The target was the haemolysin activator HlyB C-terminal domain-containing protein of Simonsiella muelleri.

Target sequence: MKTERVISRGQKHITYAHLGVDYLNILSEFGGSKIDMQSPKLGVVQTGLSHSQTLDSGIWISGFTVERGTGLFGAKDLDTSPFSSHFTNFLANTSLAQYRRKGNWIIRNQHTLAAQHSDDDLYSTKQISITDRNSVRGFNQYSLNGNTGIYAQNTLFAKKYLPNQFSIEPYIGIDGGWVKDEGWQRAFGGAVGLNVAYGNHWQMGVESAYGFAFSKNSDKIRQRQITASLRMMF

Starting nanobody, numbered sequentially rather than by an antibody scheme: QVQLVESGGGLVQAGGSLRLSCAASGIDVLLNDMAWYRQDPGKQRALVARIFVAGFTDYDDSVKGRFTISRDNAKNTVHLQMNSLKPEDTAVYYCNARDEETGQNYWGQGTQVTVSS

This is the structural model for those sequences.
């Protein structure tokens, strides 16, 4: 459940305040038995601000959220788990998109940055991950998570509207991230991709991404991920 | 719930002007691409004008120099100023918004523009 309210609006900006309450009840099992340290019950209260600002040829969006794990909805610490259902978590994000027209193309450079900090031992569902599609691209079987971390994703898109309601949008990007998990771990990634859309009926995407990470023992990890997506509007 | 409500259509003599308005709720016109489309009977909707998040505009060739799309973020509204109207501009005009987060398109109910000779 989440509520947002406009607290300021002008010709070039909008600022929202938000308040939310979430309940998470996740059951993990091994051999048909519950695994308590991986089966959290979490009652989470969230509050924060988001600000959107237009620039001459772009848009800047930033947000800051405080999450508080509480005893709501029967959430409580488990004796068998080192993780806490009572926690404080700080989240920040910002993004910048800049646009240029070049002939029949609209070029967009998109930069996103997200950070999280907590002094508490968070369940994995509340940890920041730097090895997923919205952070450092290119990983499919390697995960870097922690209570504290930061990542950036940087993508250059070129979009062209074609006849008969088609559009194409090739892109290329580079990503980086750092997360604390018994020491600082880092990952880097890159991607190339293509989005294709037809009117209001469907959109498709194909992406090839490479990820490169350093483990705790200085082992080097490389992965490649090829992703295809289809979204249909009926 | 996203809603787009068009207004400002009507009957006008050739050479006249109309100003269409699209009031948005549940979606921010500042943060999303907005457009006006027209529909002739028995045909698919065709783009008339688009304003991108960054403020760039595109127009169908048949309306360049005569129509102007603009946004008023304080009122969460998009406008189409239609000048030097011709009988061939007669159509139902629809407001369109594309939600950048979901990729979903939203449409208004349409407003009739009729240009008499």
């Amino acid at each position: 459940m989440k509520t947002e309210r406009v607290i300021s609006r002008g010709q070039k900006h909008i600022t929202y305040a938000h308040l939310g309450v979430d309940y998470l009840n996740i059951l993990s099992e091994f051999g048909g038995s519950k695994i308590d340290m991986q089966s959290p019950k979490l009652g989470v209260v969230q509050t924060g601000l988001s600000h959107s600002q237009t620039l001459d040829s772009g848009i800047w969006i930033s947000g800051f959220t405080v999450e508080r794990g509480t005893g709501l909805f029967g959430a409580k610490d488990l004796d068998t788990s080192p993780f806490s259902s009572h926690f404080t978590n700080f989240l920040a994000n910002t993004s910048l998109a800049q646009y240029r027209r070049k002939g029949n193309w609209i070029i967009r450079n998109q930069h996103t940055l997200a950070a999280q900090h907590s002094d508490d031992d968070l369940y994995s569902t509340k940890q920041i991950s730097i090895t997923d599609r919205n952070s450092v691209r290119g990983f499919n079987q390697y995960s870097l998570n922690g209570n504290t971390g930061i990542y950036a994703q940087n993508t250059l898109f070129a979009k062209k509207y074609l006849p008969n309601q088609f559009s194409i949008e090739p892109y290329i990007g580079i990503d980086g991230g750092w997360v604390k998990d018994e020491g600082w771990q880092r990952a880097f990634g890159g991607a190339v991709g293509l989005n294709v859309a037809y009117g209001n009926h469907w959109q498709m995407g194909v992406e090839s991404a490479y990820g490169f990470a350093f483990s705790k023992n200085s082992d080097k990890i490389r992965q490649r991920q090829i992703t295809a997506s289809l979204r249909m509007m009926f | 719930q996203v809603q787009l409500v068009e207004s400002g259509g009507g009957l006008v003599q050739a050479g006249g002007s109309l100003r269409l308005s699209c009031a948005a709720s549940g979606i921010d016109v500042l943060l999303n691409d907005m457009a006006w489309y027209r529909q002739d009977p028995g045909k698919q909707r065709a783009l008339v004008a688009r304003i991108f998040v960054a403020g760039f505009t595109d127009y169908d060739d048949s309306v360049k120099g005569r129509f102007t799309i603009s946004r008023d973020n304080a009122k969460n509204t998009v406008h189409l100023q239609m000048n030097s109207l011709k009988p061939e501009d007669t159509a139902v005009y629809y407001c369109n918004a594309r939600d950048e987060e979901t990729g979903q398109n939203y449409w208004g109910q349409g407003t009739q523009v009729t240009v008499s000779s």

Every structure and outcome here was computed, with no binding measurement behind it.

The first variant had proline in place of Ala54, a CDR2 residue resting against target Tyr99. It was predicted to bind better and became the running best. Proline kept Tyr99 and added target Ser57, perhaps also steadying the loop by restricting its backbone.

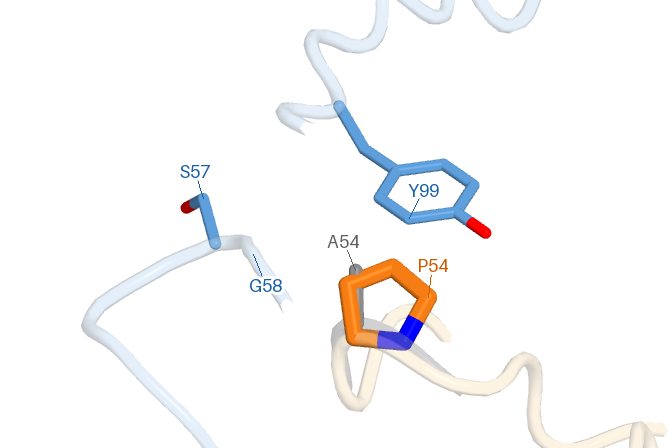
Proline in place of Ala54 near target Ser57 and Tyr99, with the old side chain gray, the new one orange and target residues blue. These views use one predicted model apiece and draw its polar contacts as dashes; the text counts only contacts that most of the models share.

Next came phenylalanine in place of Leu31 and isoleucine in place of Asp33, both in CDR1. Leu31 had touched target Ile14, Ser52 and Ile59, while Asp33 had no lasting partner. Predicted binding suffered, and both were dropped. The ring added target Thr54 and Ile33 found nothing, while binder Asp28 and Leu30 each lost some packing. The ring may have displaced its neighbours, though neither mutation was tested alone.

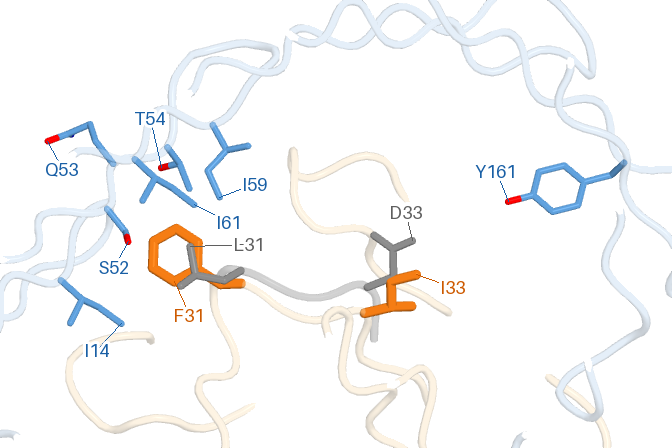
Phenylalanine in place of Leu31 and isoleucine in place of Asp33, with target Ile14, Ser52, Thr54 and Ile59.

Tryptophan in place of Phe52 enlarged a CDR2 ring lying against target Ile106 and Tyr161. In silico, affinity was essentially unaltered, so phenylalanine stayed. Tryptophan met the same partners, suggesting that its extra surface found little use.

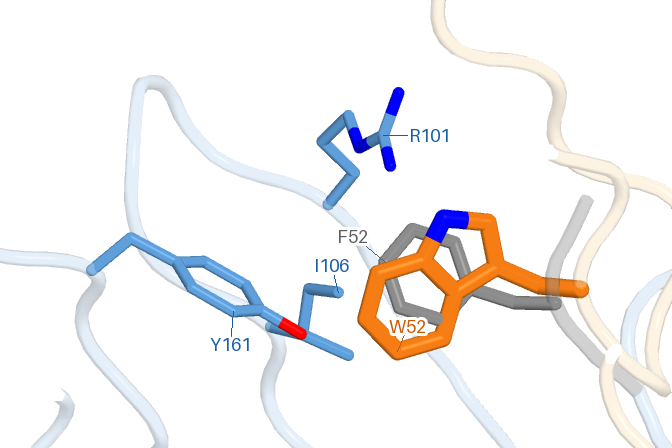
Tryptophan in place of Phe52, with target Ile106 and Tyr161.

Methionine in place of Pro54 changed the residue touching target Ser57 and Tyr99. According to the prediction, this variant bound much like the running best, and it was set aside. Methionine also reached target Thr54 and Gly58, but binder Phe56 and Asn73 lost contacts, possibly cancelling the gain.

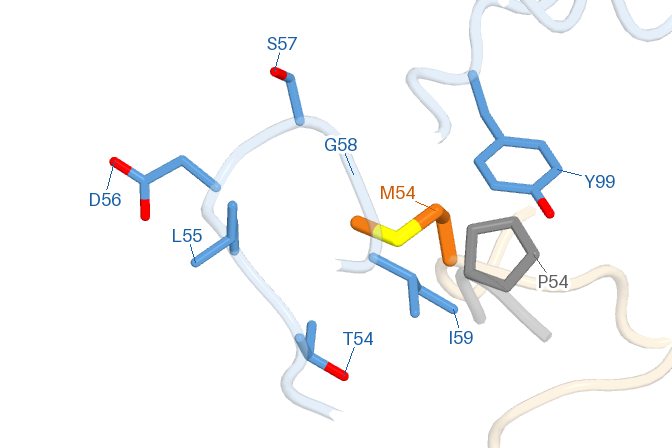
Methionine in place of Pro54, with target Thr54, Ser57, Gly58 and Tyr99.

Methionine was then tried in place of Leu30, which sat in CDR1 against target His13 and Ile14. The target was expected to find this variant a tighter partner, and it became the running best. Met30 kept both contacts and extended to target Ser52 and Thr54, while framework hydrogen bonds nearby rearranged. A longer, unbranched chain probably settled more easily across these strands.

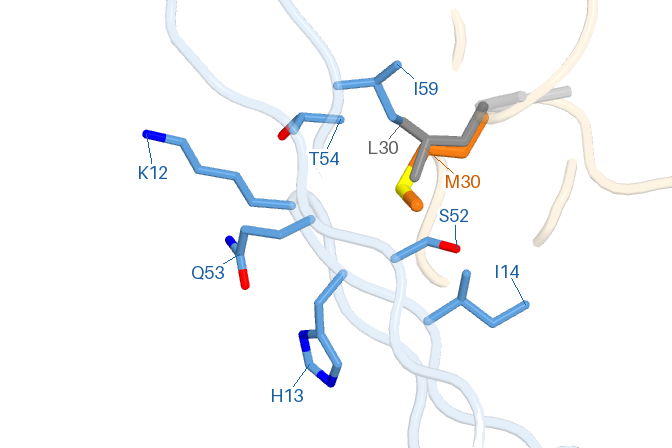
Methionine in place of Leu30, with target His13, Ile14, Ser52 and Thr54.

Another variant combined lysine in place of Pro54 with serine in place of Thr57. The proline had leaned on target Tyr99, and the threonine's backbone had hydrogen-bonded to target Arg101. It was predicted to bind far worse and was discarded. No reliable complex emerged, so contacts could not explain the result, though lysine may have been unwelcome near the target's arginines.

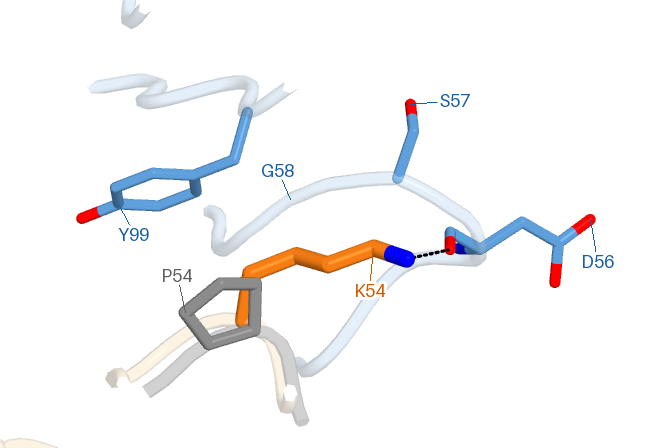
Lysine in place of Pro54, with target Asp56, Ser57 and Tyr99.

Tyrosine in place of Asn32 was paired with histidine in place of Phe52. Asn32, in CDR1, had no stable contact, whereas Phe52 met target Ile106 and Tyr161. Computed binding improved, and both were carried forward. His52 kept the same partners, Tyr32 acquired none, and framework Asn73 regained a backbone hydrogen bond to target Arg9. These small changes neither explained the gain nor showed which mutation produced it.

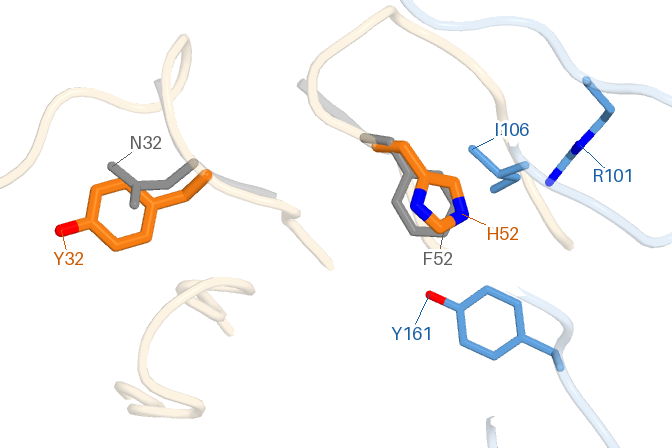
Histidine in place of Phe52 and tyrosine in place of Asn32, with target Ile106 and Tyr161.

Serine in place of Thr57 returned on its own, at the CDR2 position whose backbone bonded to target Arg101. Modelled affinity fell, so threonine stayed. Serine only grazed Arg101, suggesting that threonine's branched side chain had held the backbone in a bonding shape. Serine could therefore have contributed to the earlier loss alongside Lys54.

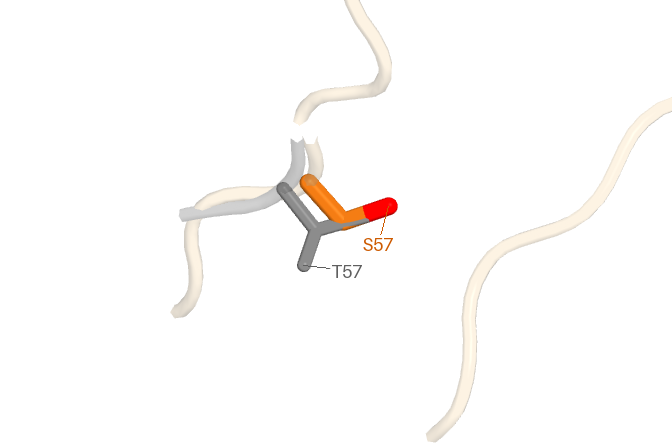
Serine in place of Thr57, with no target residue near enough to be drawn.

Glutamate in place of Asp28 came with alanine in place of Gly103. Asp28, in CDR1, had formed a salt bridge with target Arg9, touched Ile14 and hydrogen-bonded to Tyr16; Gly103, in CDR3, had brushed target Gln203 and Met233. The prediction hardly distinguished this variant from the running best, and neither mutation was kept. Glu28 preserved the salt bridge but lost Tyr16, while Ala103 settled against Gln203, perhaps an even trade.

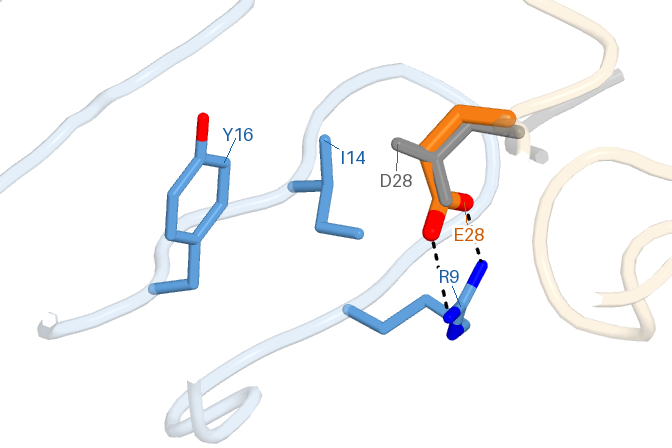
Glutamate in place of Asp28, with target Arg9, Ile14 and Tyr16.

Isoleucine in place of Leu31 reshaped a side chain by then touching target Ile59 and Ile61. The target was expected to hold this variant about as tightly, and leucine remained. Isoleucine retained only Ile59, so a similarly sized hydrophobic residue apparently sufficed without Ile61.

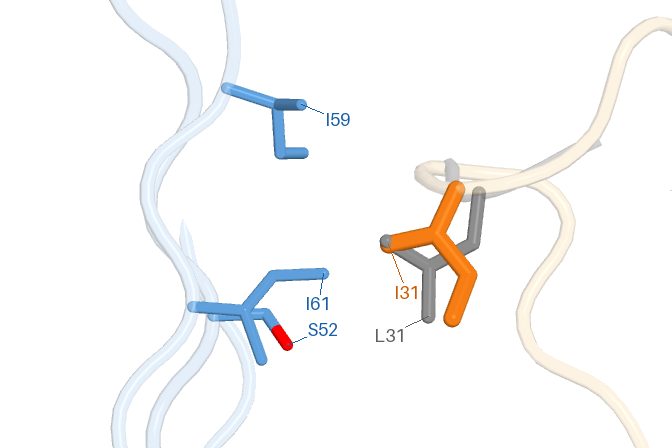
Isoleucine in place of Leu31, with target Ile59 and Ile61.

Phenylalanine in place of Pro54 was joined by asparagine in place of Asp58. Within CDR2, the proline had touched target Tyr99 and the aspartate had formed a salt bridge with target Arg101. Binding was predicted to be far worse, and both were rejected. Phe54 lay against target Ser57 and Tyr99, but neutral Asn58 scarcely reached Arg101, and binder His52 and Thr57 lost their contacts. The missing charge, the bulky ring or both could have loosened the loop.

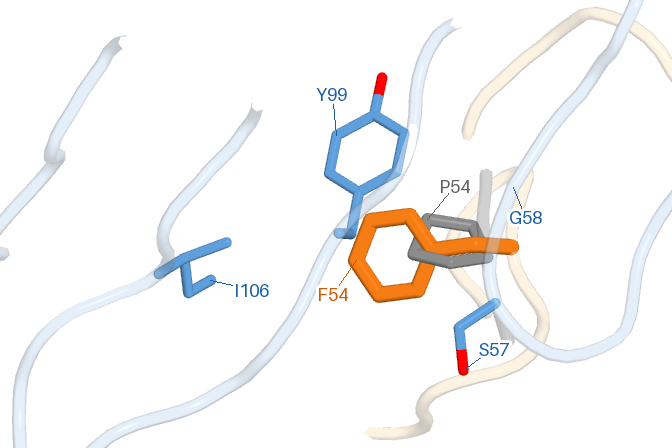
Phenylalanine in place of Pro54, with target Ser57, Tyr99 and Ile106.

Glutamate in place of Met30 was combined with isoleucine in place of Leu31. Met30 had covered target His13, Ser52 and Ile59, and Leu31 had met Ile59 and Ile61. Predicted binding suffered badly, and the running best stood. The complex could not be modelled with confidence. Because Ile31 alone had been tolerated, glutamate was the likelier cause, presumably by burying a charge against a partly hydrophobic surface.

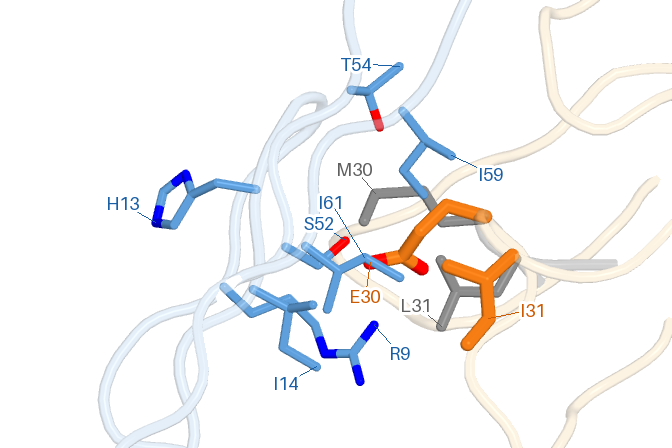
Glutamate in place of Met30 and isoleucine in place of Leu31, with target His13, Ser52, Ile59 and Ile61.

Phenylalanine in place of Val53 enlarged the CDR2 residue resting on target Ile59. In silico, affinity dropped steeply, and valine stayed. There was no trustworthy arrangement to inspect, but a space suited to valine may simply have been too small for a ring.

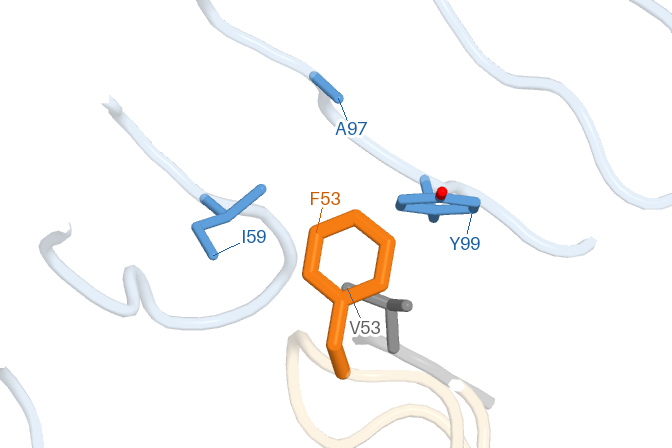
Phenylalanine in place of Val53, with target Ile59 and Tyr99.

The next variant carried isoleucine in place of Met30 and aspartate in place of His52. Met30 had spanned target His13, Ser52 and Ile59, and His52 had lain against target Ile106 and Tyr161. According to the prediction, it bound far worse than the running best, and it was abandoned. Ile30 only skimmed target Ile14 and Thr54, Asp52 had no lasting partner, and binder Phe56 lost much of its packing. Shorter reach in CDR1 and a charge replacing a ring in CDR2 were both plausible causes.

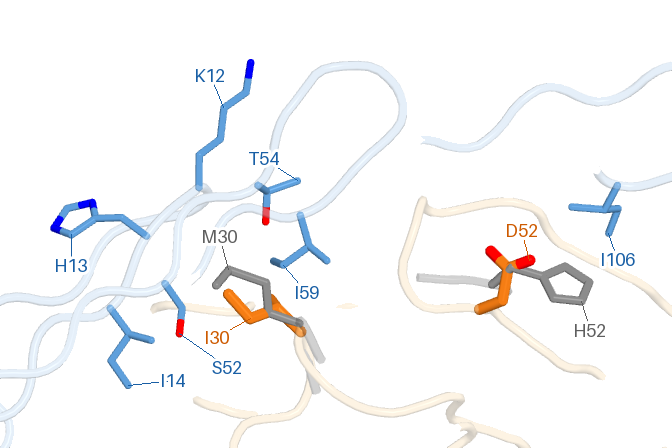
Isoleucine in place of Met30 and aspartate in place of His52, with target His13, Ile14, Thr54 and Ile106.

Tyrosine in place of Met30 accompanied isoleucine in place of Gly103. Again Met30 had touched target His13, Ser52 and Ile59, and Gly103 had lightly met target Gln203 and Met233. The target was expected to find this a much looser partner, so neither was adopted. Tyr30 hydrogen-bonded to the backbone of target Ile14 and kept Ser52 and Ile59, while Ile103 met target Gln203 and Arg231. These contacts did not explain the loss, although either larger residue might have strained its loop.

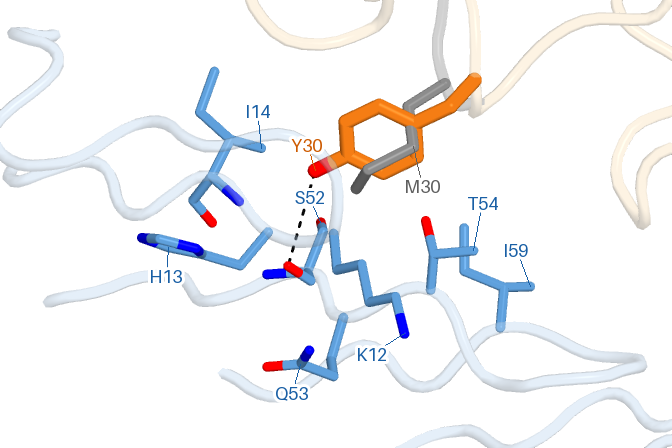
Tyrosine in place of Met30, with target His13, Ile14, Ser52 and Ile59.

In CDR3, lysine in place of Arg98 was tried with glutamine in place of Glu101. Arg98 had hydrogen-bonded to target Asn200 and the backbone of Gly199, while Glu101 had hardly reached target Arg108 and Gln110. This variant was predicted to bind better and became the running best. Lys98 kept only the Gly199 bond, but Gln101 bonded to target Gln110 and binder Gln104 to target Arg231. The rearranged hydrogen bonds probably helped, though neither mutation could be credited separately.

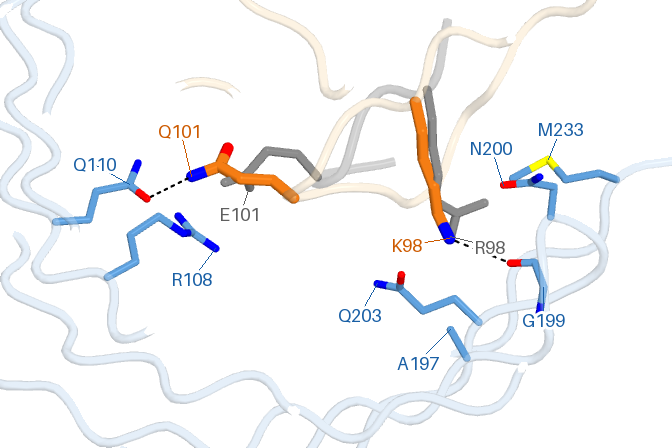
Lysine in place of Arg98 and glutamine in place of Glu101, with target Arg108, Gln110, Gly199 and Asn200.

That variant was the best overall, carrying Met30, Tyr32, His52, Pro54, Lys98 and Gln101. Its interface was modelled confidently, and it was predicted to bind far better than the starting nanobody.

Its sequence: QVQLVESGGGLVQAGGSLRLSCAASGIDVMLYDMAWYRQDPGKQRALVARIHVPGFTDYDDSVKGRFTISRDNAKNTVHLQMNSLKPEDTAVYYCNAKDEQTGQNYWGQGTQVTVSS

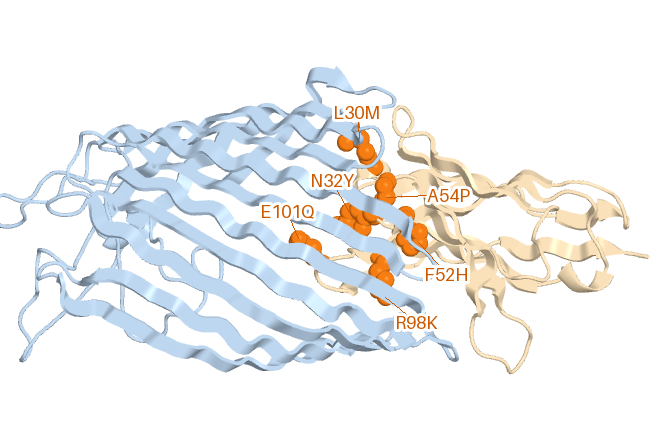
The whole final complex, with the target pale blue, the binder pale orange and the side chains differing from the start as orange spheres.

The predictions favored hydrophobic packing on the target's strands, bordered by polar contacts. Around target Ile59, they favored flexible methionine at binder position 30, leucine or isoleucine at 31 and compact valine at 53. Target Tyr99 was suited by proline or methionine at binder position 54, alongside Phe56, and target Ile106 and Tyr161 by a ring at 52. The best design set acids against target arginines, Asp28 with Arg9, Asp58 with Arg101 and Glu100 with Arg108, and used Thr57 for a backbone bond to Arg101. Its CDR3 supplied hydrogen bonds through Lys98, Gln101 and Gln104.

The predictions disfavored phenylalanine at binder position 53, serine at 57 and, very probably, glutamate at 30. With less certainty, because the mutations came in pairs, they also argued against isoleucine or tyrosine at 30, phenylalanine at 31, isoleucine at 33 or 103, aspartate at 52, lysine or phenylalanine at 54, and removing the charge at 58.